# Reshaping a nanobody interface against a Kribbella DNA ligase

The nanobody covered a surface of the ATP-dependent DNA ligase from Kribbella where short helices, strands and loops met. Leucine, valine and proline side chains lay there among charged groups, most of them acidic. All structures and effects described here were computed rather than measured, and real binding may differ.

Target sequence, possibly a single domain of the ligase: MKHRATREFVIGGVLGPITRPEVVIAGLYRGDDLVIVGRTVPLSPAQSAELGAVLTPAKPGHPWPDEITSKRWGGKDSKKPLTKVEPLVVAEVAADPATQGGQVRHSMRFIRLRPDLTPDDLDQLDS

Starting nanobody: QLQLQESGPGLVKPSETLSLTCTVSGGSISDGGYIWGWIRQPPGKGLEWIGHILNLKFTKYNPSLENRVTISVDTSKNQFSLKLSSVTAADTAVYYCARSDGGRRRGRFLGYRGQGTLVTVSS

Structure prediction before any mutation:
């Protein structure tokens, strides 16, 4: 069995509707700041349904932008609406290295929800 | 204005079950986006997290207590409850119910909590 590093992140937003999310936008705290640290590859239908059952819309004051830049392999940049979610739910993800040419795109794979964790349980980013 | 009020017996005999209820007013526990939980402070010690429920679906308990703890929700009464079985004198503490937004800005359960209720475990 191959060893695979996984990490836990807060779900701070999604691409697509909150009830059927397409991509998770992962966050971690640096002090009091919730920082975007990456995004998942597209979710499976089963993963999308599971997340749609538990995510709630962000309350006012969520620090992330209303749109994020989406860079696709071989395509041009586009801005996509970010659906901000209340950053309470923790997910376990695996790194999904994407390397080609001189551009590196760090994407993740969603593995599972971590209902045993809260954001307070996670390591913070160093300042 | 959100208020949380603990209620339940202040005296519990050893080996019995400690049972507390938190009544929420000025807000609804059915609204998503909050963590609702229980903490306690034994005499002369720091705060200890007991457990919580996230979005009315995910419960998590302190591993040192998890075999003895149940947290439940009654949305029709806007209440959530704590049961701690097989208590000993070590379970004597001030018990607080609390709401958390899960962020690190305030730490776990420091933002909105009730006034606390002392529960003494004594024969």
């Amino acid at each position: 069995m191959k060893h695979r590093a996984t990490r836990e992140f807060v779900i701070g937003g999604v691409l697509g509707p909150i009830t059927r999310p397409e991509v998770v936008i992962a966050g971690l705290y640096r002090g009091d700041d919730l920082v975007i640290v990456g995004r998942t590859v597209p979710l499976s239908p089963a993963q999308s349904a599971e997340l749609g059952a538990v995510l709630t819309p962000a309350k006012p004051g969520h620090p992330w932008p209303d749109e994020i830049t989406s860079k696709r392999w071989g395509g041009k940049d586009s801005k996509k609406p970010l659906t901000k979610v209340e950053p309470l739910v923790v997910a376990e993800v695996a790194a999904d290295p994407a390397t080609q040419g001189g551009q590196v795109r760090h994407s993740m794979r969603f593995i599972r929800l971590r209902p045993d964790l809260t954001p307070d349980d996670l390591d913070q980013l160093d300042s | 204005q959100l208020q949380l009020q603990e209620s339940g017996p202040g005296l519990v005999k050893p080996s019995e079950t400690l049972s507390l209820t938190c009544t929420v007013s000025g807000g609804s526990i059915s609204d998503g986006g909050y963590i609702w939980g229980w903490i306690r402070q034994p005499p002369g010690k720091g705060l200890e997290w007991i457990g919580h429920i996230l979005n009315l679906k995910f419960t998590k308990y302190n591993p040192s207590l998890e075999n003895r703890v149940t947290i439940s929700v009654d949305t029709s009464k806007n209440q959530f409850s704590l049961k701690l079985s097989s208590v000993t004198a070590a379970d004597t503490a001030v018990y607080y119910c609390a709401r958390s937004d899960g962020g690190r800005r305030r730490g776990r359960f420091l933002g909105y909590r009730g006034q606390g209720t002392l529960v003494t475990v004594s024969s």

Residues are numbered sequentially along each chain, not by an antibody scheme. At the start, the binder's CDR1 loop met target T56, K59 and L88. CDR2 reached from target A53 and V54 to P115 and D121, and CDR3 offered an arginine to target D120 and D121. Each variant was built on the best design so far, called the working design, and compared with it.

## G33Y

Binder G33 in CDR1 hydrogen-bonded through its backbone to target T56 and K59. Replacing it with tyrosine gave a predicted loss, and glycine stayed. The variant could not be placed reliably, so its contacts offered no explanation.

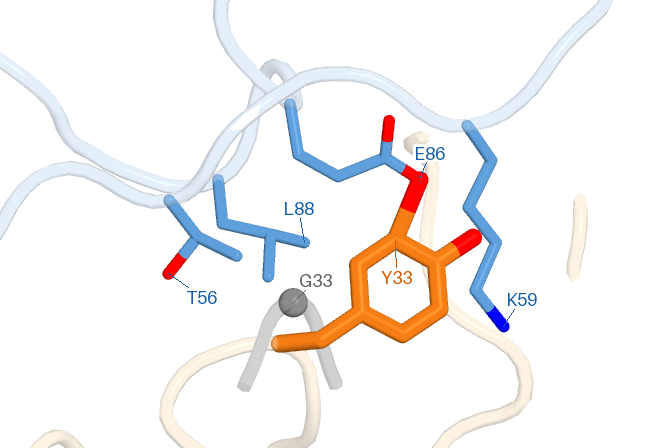
G33Y beside target T56, K59, E86 and L88, with the old side chain gray, the new one orange and target residues blue. Each close-up shows one of several predicted models, with close polar atoms joined by dashes; the text follows the consensus of the predictions, so the two can differ.

## F58Y

In CDR2, F58 rested against target V54 and P115. Adding a hydroxyl left the prediction essentially unchanged, and the variant was set aside. Tyrosine kept both partners, suggesting that the shared ring did the work.

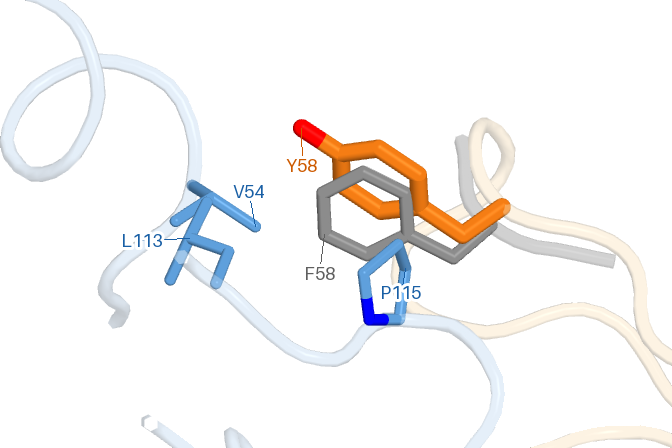
F58Y with target V54, L113 and P115.

## F58Y and K60Y

The same replacement was paired with tyrosine at CDR2 position 60, where lysine had formed a salt bridge with target D121. The pair was predicted to stabilize the complex and entered the working design. Y58 lay against target A53 and V54, and Y60 against P115 and D116. Binder W49 also reached target D116, while binder S100 hydrogen-bonded to D120. Since F58Y alone had been neutral, the broad ring of Y60 probably mattered, by itself or together with Y58.

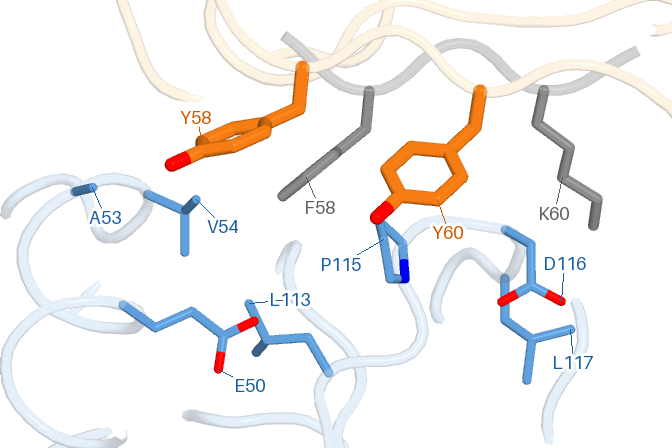
F58Y and K60Y near target A53, V54, P115 and D116.

## L54I

CDR2 residue L54, which leaned on target L88, became isoleucine. The result was a predicted gain and was carried forward. I54 only grazed target L88, V89, P115 and L117, but binder Y58 gained contact with L113 and P115. Branching closer to the backbone may have helped the neighboring ring settle.

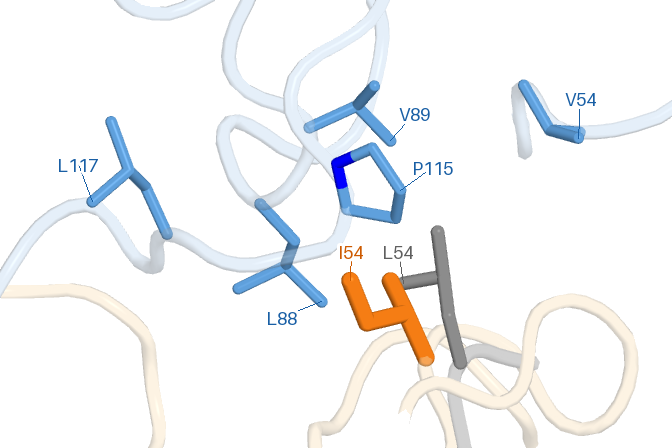
L54I among target L88, V89, P115 and L117.

## G102N and R104K

In CDR3, G102 had skimmed target Y29, L88, P119 and D120, and R104 had only brushed Y29. Replacing both brought a predicted gain and a new working design. N102 hydrogen-bonded to target E86 and lay against L88, while K104 formed a salt bridge with D32. The backbones of binder R106 and G107 also bonded to target D120. These polar links probably anchored the loop, though this variant could not divide the credit.

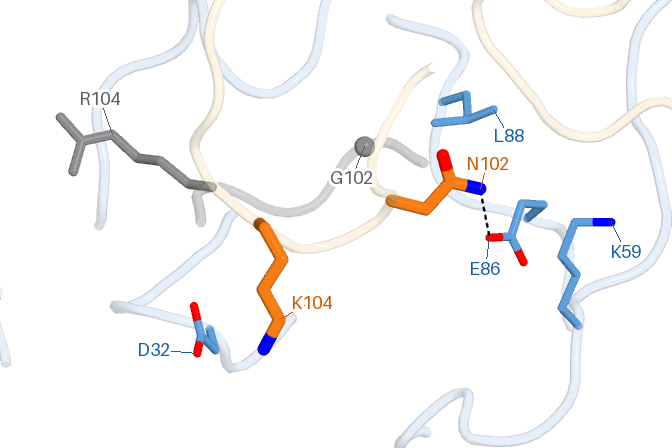
G102N and R104K near target D32, E86 and L88, with the old binder overlaid on the new pose.

## Y58F and Y60K

Both CDR2 tyrosines reverted to their starting residues. Y58 had covered target V54, L113 and P115, and Y60 had covered P115 and D116. A large predicted loss followed, so the tyrosines stayed. F58 kept those partners and added target V89, and K60 regained its salt bridge to D121, but binder N102 and G107 lost their hydrogen bonds to the target. The charge pair seemed a poor substitute for the ring, although both reversions could have contributed.

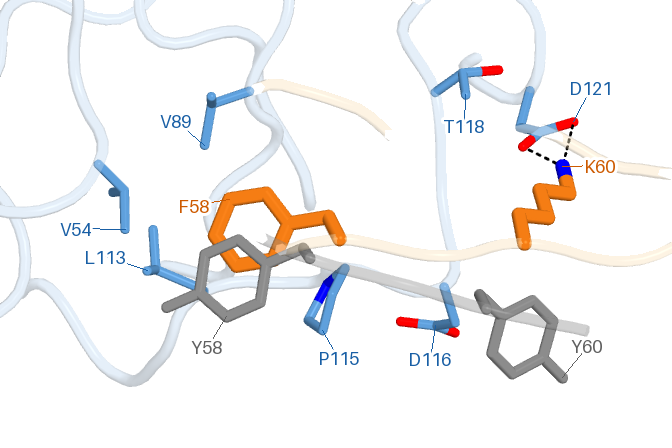
Y58F and Y60K with target V54, L113, P115, D116 and D121.

## Y34T and G103I

Y34 in CDR1 had lain against target K59, while G103 in CDR3 had lightly touched Y29 and D32. Together, the replacements were predicted to destabilize the complex greatly and were dropped. No dependable pose emerged. Losing the ring or crowding a flexible turn could each have been responsible.

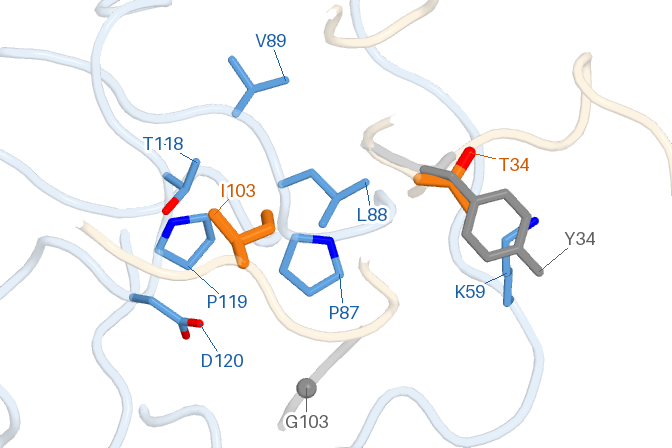
Y34T and G103I overlaid on the earlier pose, near target K59, L88, P119 and D120.

## G32A and G33L

Two CDR1 glycines received side chains. The G32 backbone had bonded to target K59, and G33 had grazed T56, K59, E86 and L88. The predicted loss was large, and both glycines were retained. The binder's placement became uncertain, perhaps because the loop needed backbone angles that glycine adopts most easily.

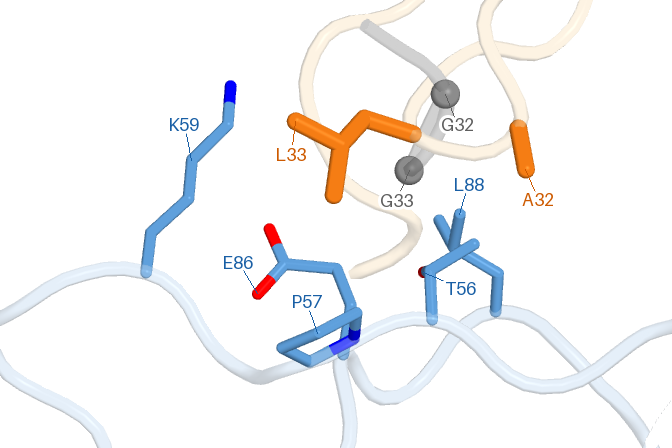
G32A and G33L beside target T56, K59, E86 and L88.

## I35Y and N55P

I35 in CDR1 had contacted target L88 and T118, and N55 in CDR2 had hydrogen-bonded to the backbone of target V54. Replacing them produced a large predicted loss, and neither change was kept. Without a reliable pose, the cause remained open: tyrosine needs more room than isoleucine, and proline cannot donate a hydrogen bond.

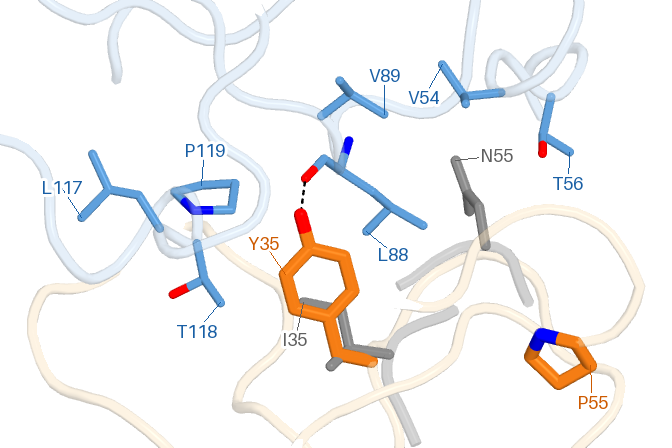
I35Y and N55P near target V54, L88 and T118.

## I54A

Binder I54, by now resting on target L88, was trimmed to alanine. This alone was predicted to destabilize the complex sharply, so isoleucine remained. The variant had no trustworthy placement. Taken with L54I, the result suggested that this CDR2 position needed hydrophobic bulk of a particular shape.

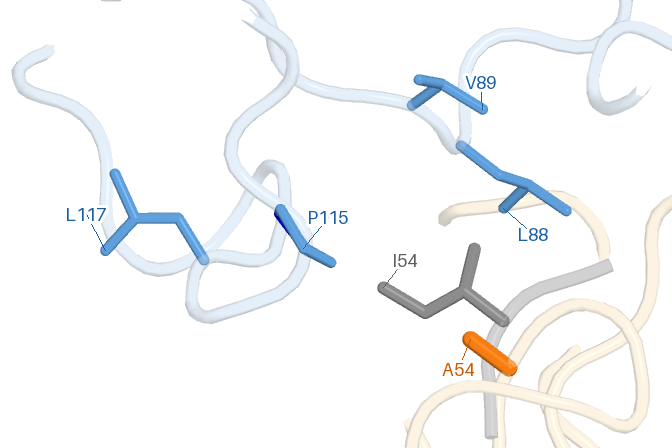
I54A with target L88, V89, P115 and L117.

## N102G

N102 in CDR3, which bonded to target E86 and touched L88, returned to glycine. The reversion gave a predicted loss and was discarded. G102 merely brushed target L88, P119 and D120. Binder R106 and G107 lost their bonds to D120, although binder K57 gained one to the backbone of target L55. Asparagine thus appeared to support the surrounding loop as well as make its own contacts.

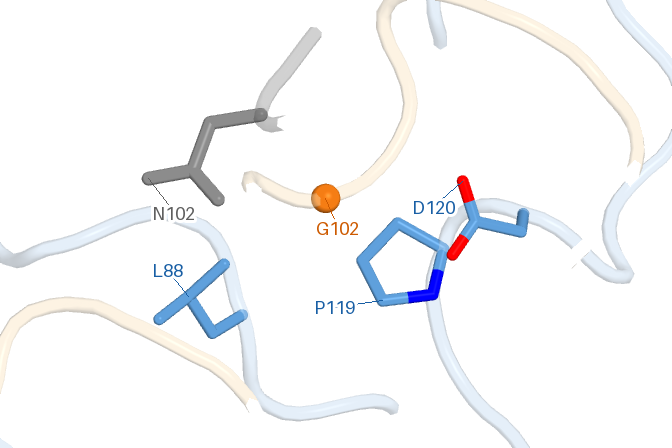
N102G near target L88, P119 and D120, with the old binder overlaid on the new pose.

## I35L and N102G

The same reversion was combined with leucine at binder position 35, where isoleucine had met target L88 and T118. This time the predicted loss was large, and the working design stood. L35 kept only L88, G102 made glancing contacts, and binder N55 lost its bond to target V54. Because N102G alone had cost less, the shape of isoleucine probably mattered too.

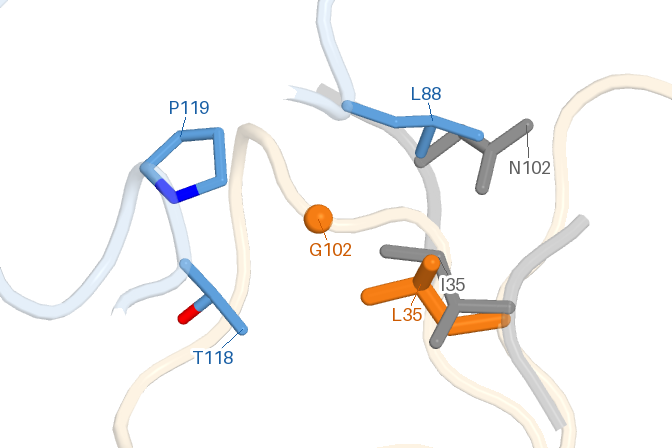
I35L and N102G near target L88, T118 and P119, with the old binder overlaid on the new pose.

## Y60N and K104N

Asparagine replaced both binder Y60, which covered target P115 and D116, and binder K104, which paired with D32. The variant was rejected with a large predicted loss. N60 touched D116 and bonded to its backbone but no longer reached P115. N104 lay against target L88, while binder N102 lost both E86 and L88. The short, neutral amides apparently could not reproduce the combined packing and charge pairing.

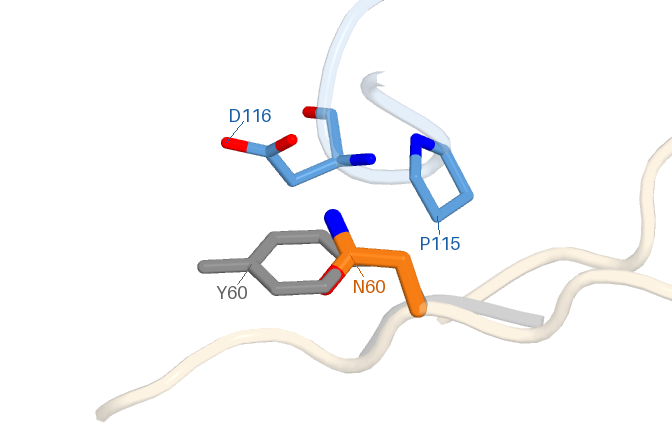
Y60N beside target P115 and D116.

## K57I and Y60D

In CDR2, K57 had bonded to the backbone of target A53 and leaned on V54, while Y60 had covered P115 and D116. The two replacements were predicted to destabilize the complex severely and were not adopted. No pose was convincing. Isoleucine lacks a side-chain hydrogen-bond donor, and aspartate may have been repelled by target D116 and D121.

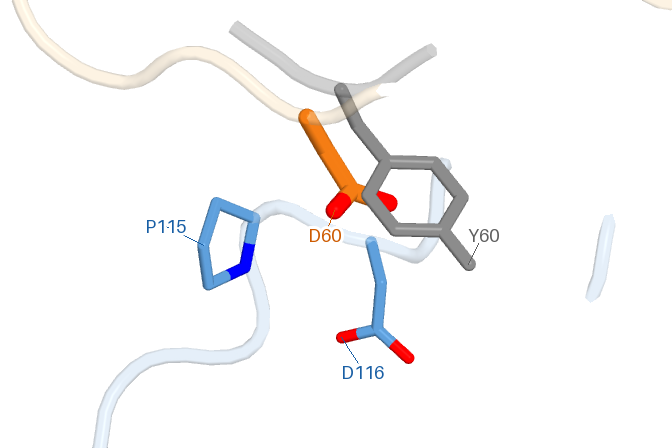
Y60D beside target P115 and D116.

## G33Y and K104R

Binder G33 had lightly touched target T56, K59, E86 and L88, and binder K104 had paired with D32. Replacing both led to a predicted loss, leaving the working design unchanged. In a shifted pose, Y33 lay against target T56, K59 and E86, and R104 against Y29. Binder residues 101 to 103 gained backbone bonds to target D120, but binder G32 and Y34 lost K59, and Y58 lost L113. The new contacts seemingly came at the expense of established ones.

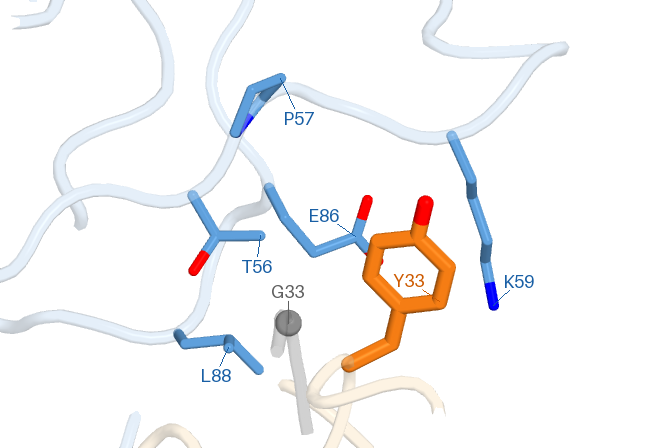
G33Y with target T56, K59, E86 and L88.

## N102H and R108K

In CDR3, N102 had engaged target E86 and L88, while R108 had bonded to the D116 backbone and formed a salt bridge with D121. A large predicted loss ruled out the pair. H102 and K108 preserved the polar contacts, and only the packing against L88 disappeared. That difference did not readily explain the size of the loss.

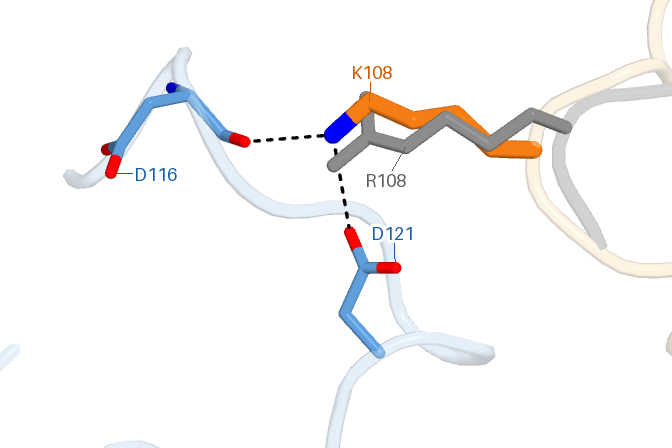
R108K beside target D116 and D121.

## I35Y

Tyrosine replaced binder I35, the neighbor of target L88 and T118, with no accompanying change. It was predicted to destabilize the complex strongly, and isoleucine was kept. The binder could not be positioned with confidence, even without N55P. Alongside the leucine variant, this suggested a close fit around a compact, beta-branched side chain.

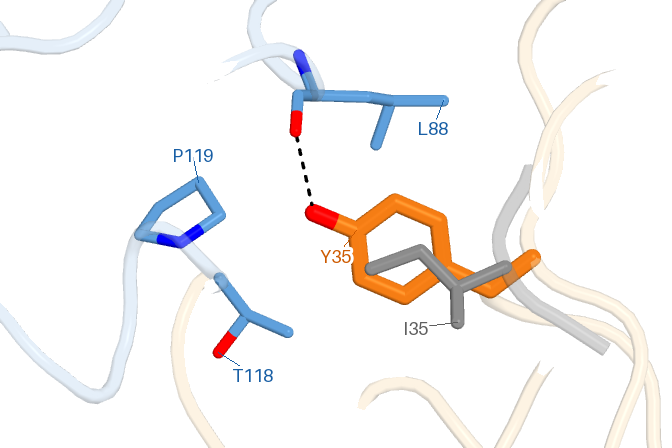
I35Y with target L88, T118 and P119.

## R108Q

Binder R108, which held the backbone of target D116 and the carboxylate of D121, became glutamine. The outcome was a large predicted loss, so arginine stayed. Q108 found no lasting partner, binder N102 lost target E86 and L88, and binder G107 lost its bond to D120. The long, positively charged side chain probably helped hold much of CDR3 in place.

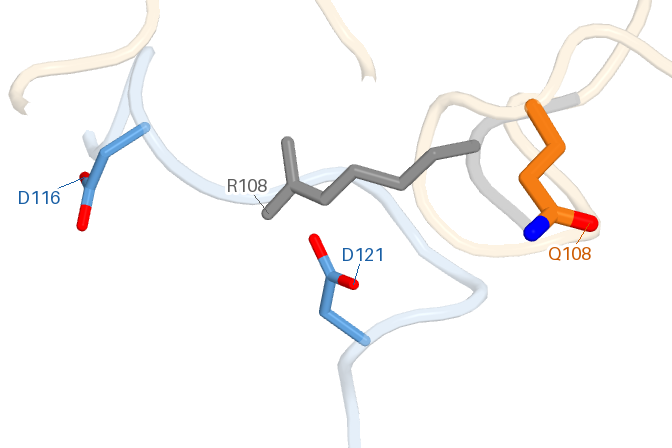
R108Q beside target D116 and D121.

## The design with L54I, F58Y, K60Y, G102N and R104K

The best design carried these five replacements. It showed a large predicted gain over the starting nanobody, with moderate confidence in the modelled interface.

Final sequence: QLQLQESGPGLVKPSETLSLTCTVSGGSISDGGYIWGWIRQPPGKGLEWIGHIINLKYTYYNPSLENRVTISVDTSKNQFSLKLSSVTAADTAVYYCARSDNGKRRGRFLGYRGQGTLVTVSS

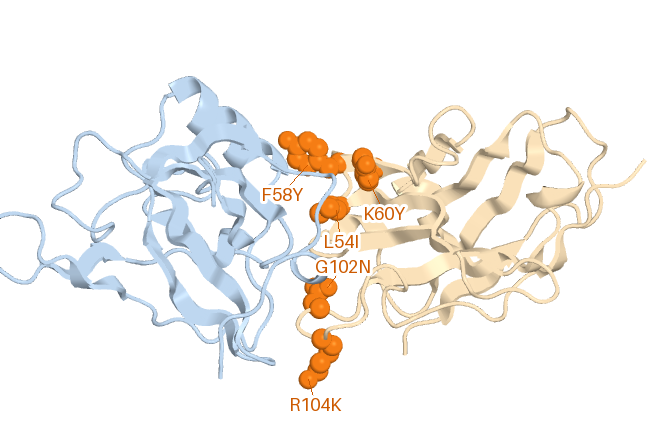
The whole final complex, with the target pale blue, the binder pale orange and side chains that differ from the start as orange spheres.

## What the predictions favored

Against the target's hydrophobic patch of V54, L88, L113 and P115, the predictions favored isoleucine at binder positions 35 and 54 and aromatic rings at 58 and 60. Alongside these, binder H52, N55 and K57 hydrogen-bonded to the target backbone, and Y34 rested on target K59.

On the acidic side, they favored a polar, positively charged CDR3: N102 for target E86, R108 for D116 and D121, and residues 105 to 107 around D120. Binder K104 paired with target D32, although its contribution was never isolated.

The clearest things to avoid were tyrosine at binder position 33 or 35, alanine at 54, glycine at 102 and neutral glutamine at 108. Paired replacements argued less directly for keeping glycine at 32 and 103 and against short polar or acidic residues at 60. Even leucine and isoleucine were not interchangeable, so the predictions favored matching the shape of a side chain as well as its chemistry.